Biochemist: The target is a ketosteroid isomerase-like protein from Actinomycetota.

Target sequence: MNPDRPALAPAVTTYFALMEGPDKLRVIDVFTPDAVVVDDGRTYRGRDAVRTWLTGAASEFTTTSTRLSAEQAGTTATVVVLLEGDFPGGRVELTHTFELGPDGLVRALSISA

Starting binder: SRERLLRIYREGKEWVQALARKHGPGAFLGRSVEQIGALSPEAFLEFLEEAIALGRREGTLSSISIAILESIASRLRRALAEQ

Backbone model:
């Protein structure tokens, strides 16, 4: 690890590791039961809705990801991710903002283009 | 080049038609897949810009879909400006 780069909370690291794999439903375990996901203009509140998001919008395209930047400030982690896939241009960037609860799990995630 | 413009336009249009098929006309200003297919390059760019704005305002599209639409619009805009 480069010492000039802040360490990300384990839940955030696990989120990205699992999102890259074939079993995205395992990602639900990094979220609190009352977590909120905001996917641009769409809001998914609570475990059932987040599960719907994971199997729907979050799985809409097959992509690989590369972390372009990461910042952890207290309980907030901001991660910019490059997504590559079989779509025009082949590359897009998405900003992820994670809010962590006292148990170290993700209570809120906002994703924007 | 005209050749690059048409390639970007065709590729983008086909992708957007596939996305419109999936999400229905409500996400795309009420246009059918066929109506999207009929747009000229300039009209298609205007349509993309409006569809992106709708998606952000109404929550009709995922963040990755909006990002892809923005990428298509950006590439098309640049190609049109080079004409």
């Amino acid at each position: 690890m480069n010492p000039d780069r802040p360490a990300l909370a384990p839940a955030v690291t696990t989120y990205f590791a699992l999102m890259e794999g074939p079993d995205k439903l395992r990602v639900i375990d990094v979220f609190t039961p009352d977590a909120v996901v905001v996917d641009d203009g769409r809001t998914y509140r609570g475990r059932d809705a987040v599960r719907t998001w994971l199997t729907g919008a979050a799985s809409e395209f097959t992509t690989t990801s590369t972390r372009l930047s990461a910042e952890q400030a207290g309980t907030t982690a901001t991660v910019v991710v490059l997504l590559e896939g079989d779509f025009p241009g082949g590359r897009v960037e998405l900003t992820h903002t994670f809010e962590l609860g006292p148990d170290g799990l993700v209570r809120a995630l906002s994703i924007s283009a | 080049s005209r050749e690059r413009l048409l390639r970007i336009y065709r590729e983008g249009k086909e992708w957007v038609q596939a996305l419109a098929r999936k999400h229905g006309p409500g996400a795309f200003l009420g246009r059918s897949v066929e109506q999207i297919g009929a747009l000229s390059p300039e009209a298609f760019l205007e349509f993309l810009e409006e569809a992106i704005a709708l998606g952000r305002r109404e929550g009709t599209l995922s963040s990755i879909s909006i990002a892809i639409l923005e990428s298509i619009a950006s590439r098309l805009r640049r190609a049109l400006a080079e004409q």

Structural biologist: All structures and effects on binding here are computed by a model rather than measured.

Biochemist: What does the binder substitution S63→D do?

Structural biologist: It is predicted to destabilize the complex severely. On binder helix 4, S63 hydrogen-bonds to target D39 and rests against D39, D40 and I111. The mutant cannot be placed reliably, plausibly because the target's two aspartates repel a third.

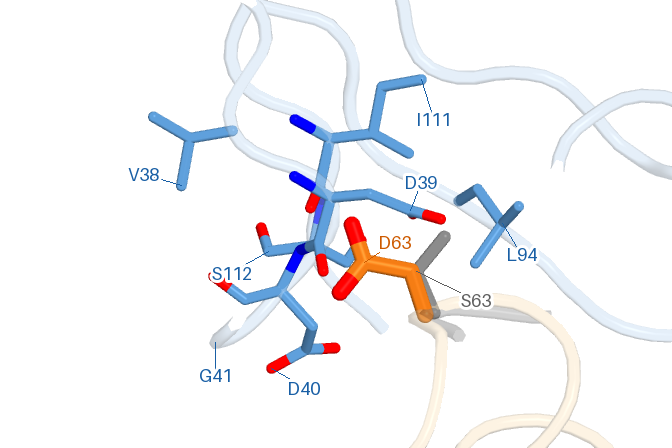
S63→D overlaid on the earlier pose near target D39, D40 and I111, with the old side chain gray, the new one orange and target residues blue. Throughout, dashed lines are the polar contacts of just the one model drawn; the text counts only contacts that most of the models share.

Biochemist: And L61→V, in the loop before that helix?

Structural biologist: It scores far below the starting design, still the current lead, and has no dependable pose. Binder L61 only grazes target R42, so its contacts don't explain the drop.

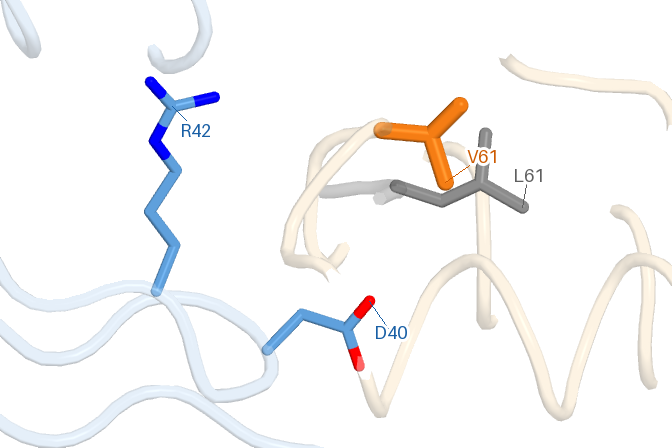
L61→V beside target D40 and R42.

Biochemist: What about A67→M + I68→W on helix 4?

Structural biologist: By the model, that mutant is much less likely to bind. Binder A67 sits against target V92 and A113, and binder I68 against target F61 and F87. No convincing arrangement emerges with the larger side chains. Crowding is a likely cause, though either substitution could be responsible.

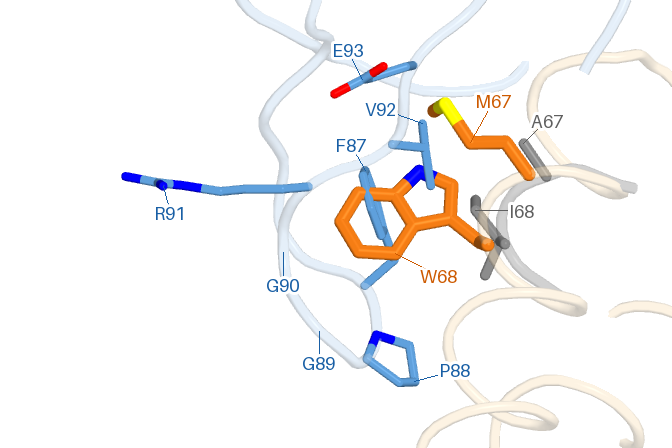
A67→M + I68→W overlaid on the earlier pose, near target F87, P88 and V92.

Biochemist: Further along that helix, how does R75→H fare?

Structural biologist: The predicted effect is negative. Arginine reaches target G89, whereas the shorter histidine finds no lasting contact. Binder K22 also trades its salt bridge with target E60 for a hydrogen bond to that residue's backbone.

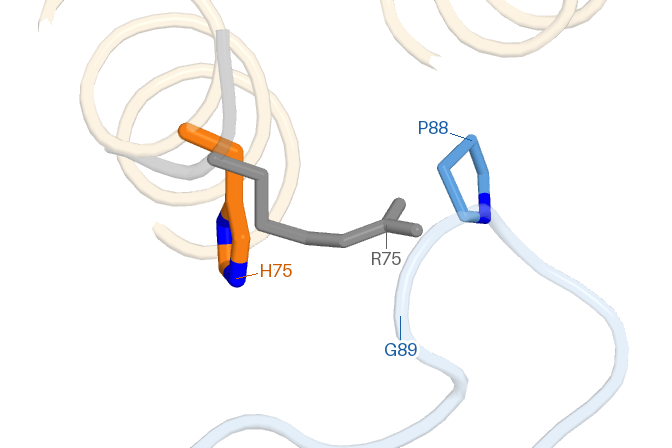
R75→H with target P88 and G89.

Biochemist: What happens with G55→A + S63→A?

Structural biologist: The pair is predicted to stabilize the complex and becomes the current lead. Binder A63 keeps the backbone hydrogen bond to target D39, gives up serine's side-chain bond, and nestles against target D40, I111 and S112. A small, uncharged residue seems to suit this spot. Binder A55 has no persistent target contact but may steady helix 3, so neither substitution can take sole credit.

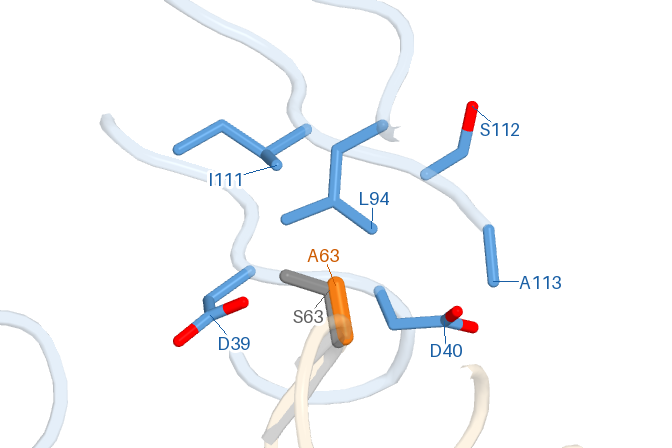
S63→A among target D39, D40, I111 and S112.

Biochemist: How about S71→Y on helix 4?

Structural biologist: It scores far below the current lead. Serine only brushes target P88, R91 and V92. Tyrosine presses on P88 and G89, and binder I68 gains contacts, but binder E11, W15 and R75 lose theirs with target P88, F61 and G89, respectively. The bulky ring may displace its neighbors.

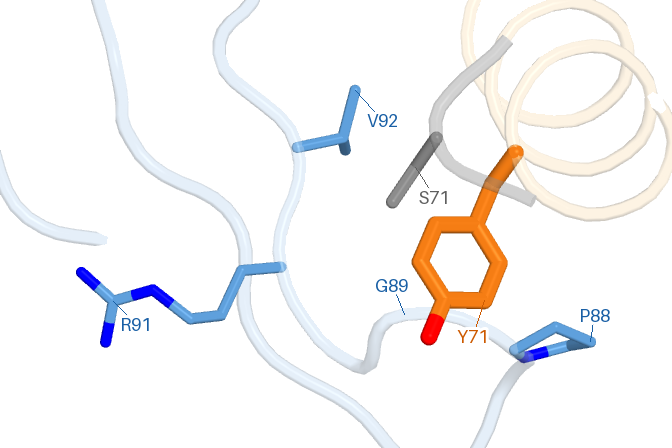
S71→Y with target P88, G89, R91 and V92.

Biochemist: And W15→Q + H23→R, both on helix 1?

Structural biologist: The model makes this mutant less likely to bind. Binder W15 lies against target F61, F87 and P88, while glutamine meets only P88 and G89. Binder R23 replaces histidine's hydrogen bond to target E60 with a salt bridge. Lost aromatic packing may outweigh that gain, but the two effects aren't separated.

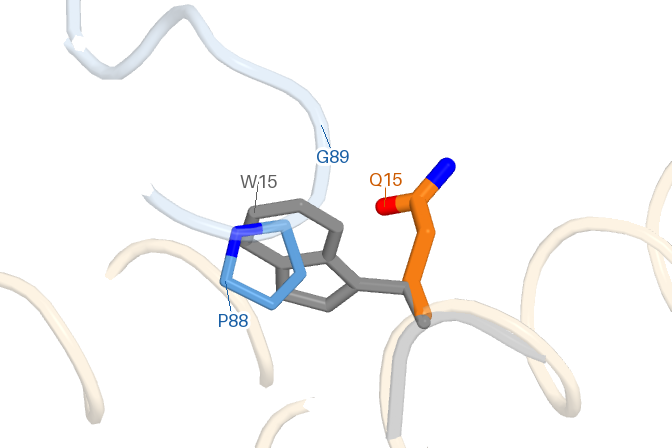
W15→Q near target P88 and G89, with the old binder overlaid on the new pose.

Biochemist: What comes of G12→V + S62→K?

Structural biologist: The predicted effect is strongly negative, with no trustworthy pose. Binder G12, on helix 1, skims target P88, and the binder's loop residue S62 skims target D39, A57 and E60. Either site may lack room for a larger residue, but such faint contacts don't settle it.

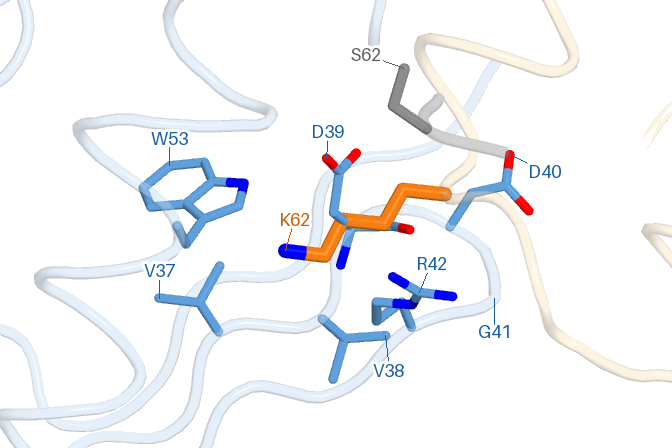
S62→K overlaid on the earlier pose, near target D39, R42 and W53.

Biochemist: What about I66→V + S71→G on helix 4?

Structural biologist: It scores about level with the current lead, which stays. Valine has only glancing contact with target D40, where isoleucine packs, and glycine loses serine's faint contacts. Binder R56 loses its salt bridge to target D40, while binder R75 swaps contact with target G89 for a hydrogen bond to the P88 backbone. These shifts may offset each other.

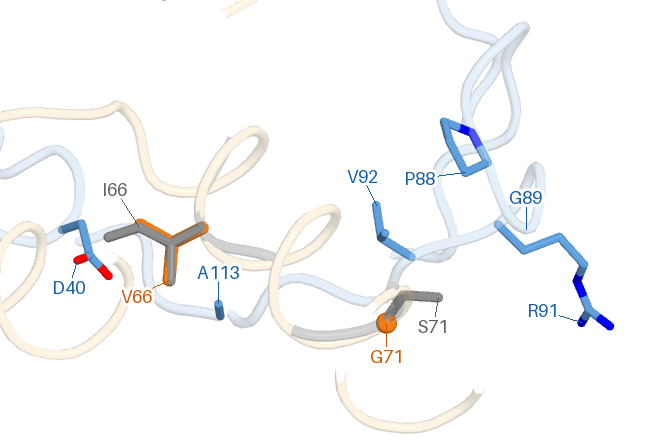
I66→V + S71→G with target D40, P88, V92 and A113.

Biochemist: And I72→V, on the same helix?

Structural biologist: That is predicted to destabilize the complex. Isoleucine reaches target P88, but valine, one carbon smaller, has no steady partner. Binder W15 also slips off target F61 and F87, suggesting that the extra reach helps keep the hydrophobic patch seated.

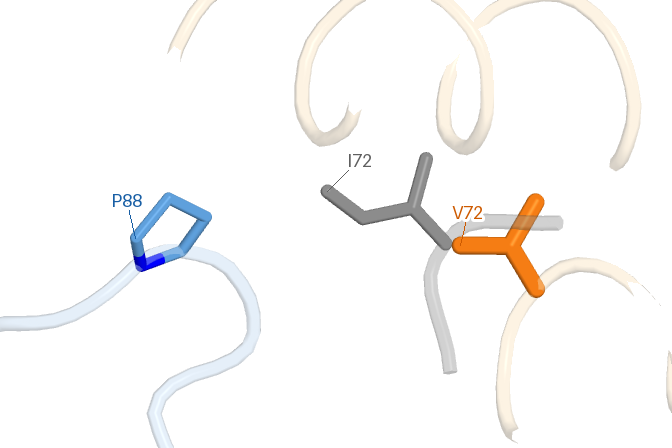
I72→V beside target P88.

Biochemist: What does E11→I do on helix 1?

Structural biologist: Binding becomes much less likely, by the model. Glutamate lies against target P88, which isoleucine hardly reaches. A long, flexible side chain may fit better, though this small contact change doesn't fully explain so large an effect.

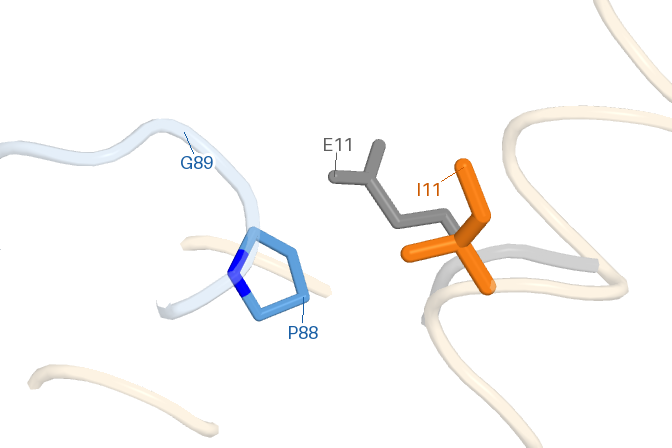
E11→I with target P88 and G89.

Biochemist: How does E70→M on helix 4 compare?

Structural biologist: It scores above the current lead and replaces it. Glutamate has no stable target contact, while methionine lightly touches target A113, and binder A63 gains packing against target D39. The new contacts are modest, so removing a negative charge near an acidic surface may also matter.

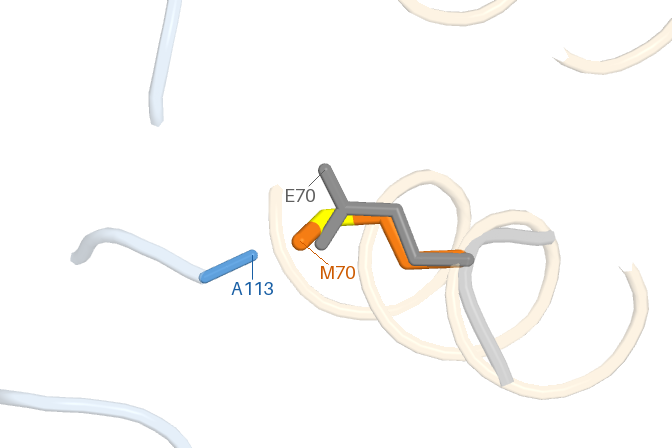
E70→M beside target A113.

Biochemist: And W15→F + A27→P?

Structural biologist: The predicted effect is positive, and both substitutions join the current lead. Phenylalanine keeps tryptophan's partners, target F61, F87 and P88, so a smaller aromatic ring appears sufficient. Binder A63 gains target L94, while binder I66 and R75 lose packing against target D40 and G89, respectively. Binder position 27 has no lasting target contact before or after. Proline might stiffen its loop, and either substitution could supply the benefit.

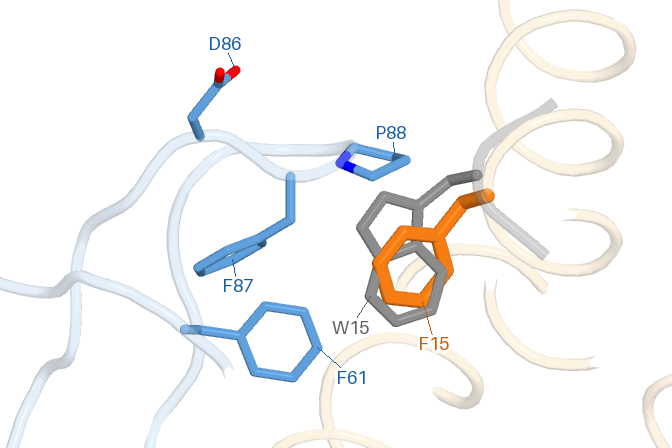
W15→F with target F61, F87 and P88.

Biochemist: What happens with F15→M + R56→Y?

Structural biologist: Together they are predicted to destabilize the complex greatly. Methionine retains target P88 but loses F61 and F87. On helix 3, tyrosine leans on target D40 but cannot reproduce arginine's salt bridge. Binder K22 and S65 also lose their polar links to target E60. Both substitutions may contribute.

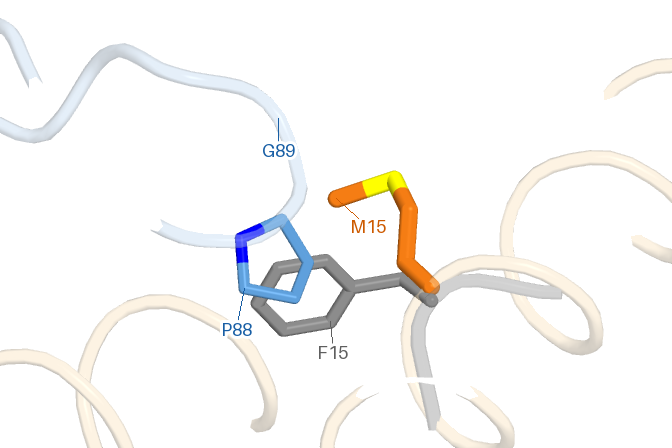
F15→M near target P88 and G89, with the old binder overlaid on the new pose.

Biochemist: What about F15→S alone?

Structural biologist: It scores below the current lead. Serine merely brushes target P88 and G89, and binder I68 and I72 lose hold of target F61 and P88, respectively. A small polar group apparently cannot cover the patch as a ring does.

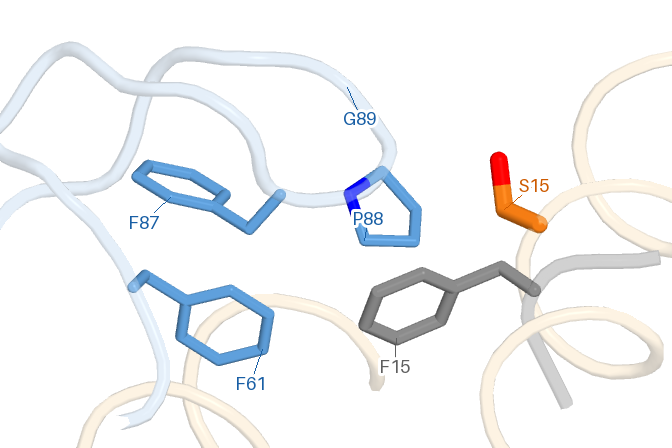
F15→S with target F61, F87, P88 and G89.

Biochemist: And F15→P?

Structural biologist: This mutant is far less likely to bind, by the model. Of phenylalanine's contacts, only a trace with target P88 remains, and binder A63 loses its packing against target D39 and D40. Besides removing the aromatic ring, proline may distort helix 1, which could explain why it fares worse than serine.

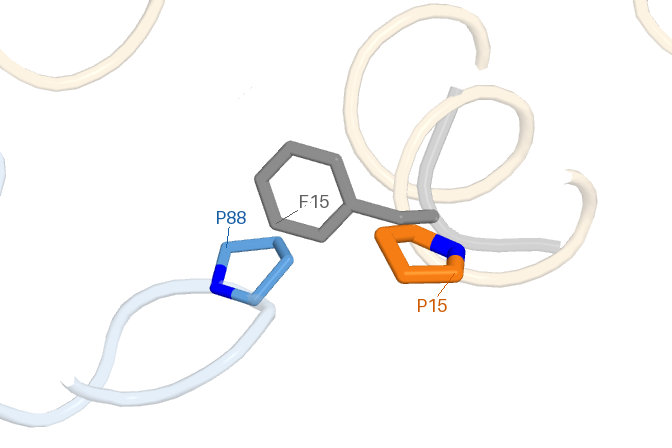
F15→P near target P88, with the old binder overlaid on the new pose.

Biochemist: Which design is best overall?

Structural biologist: The one carrying W15→F + A27→P + G55→A + S63→A + E70→M. It scores far above the start, and its interface is predicted with confidence.

Final binder: SRERLLRIYREGKEFVQALARKHGPGPFLGRSVEQIGALSPEAFLEFLEEAIALARREGTLSAISIAILMSIASRLRRALAEQ

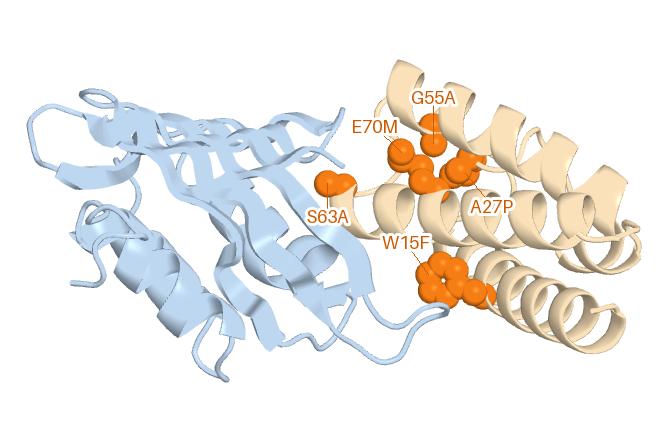
The final complex, with the target pale blue, the binder pale orange and side chains that differ from the start as orange spheres.

Biochemist: So what does this target want from a binder?

Structural biologist: The predictions favor hydrophobic cover for target F61, F87 and P88, supplied by an aromatic residue at binder position 15 and isoleucines at 64, 68 and 72. They also favor small, uncharged residues where helix 4 lies close: binder A63 against target D39, D40, L94 and I111, and probably binder A67 against target V92 and A113.

Around that core, the best model pairs binder K22, H23 and S65 with target E60, and binder R56 with target D40. The backbone of binder G59 hydrogen-bonds to target R42, and binder R75 to the backbone of target P88.

Elsewhere on the binder, the predictions favor keeping E11 and L61 and choosing methionine over glutamate at 70. They argue against negative charge at 63, a bulky ring at 71, enlarging 67 and 68 together, shortening 72 or 75, and giving up the aromatic ring at 15.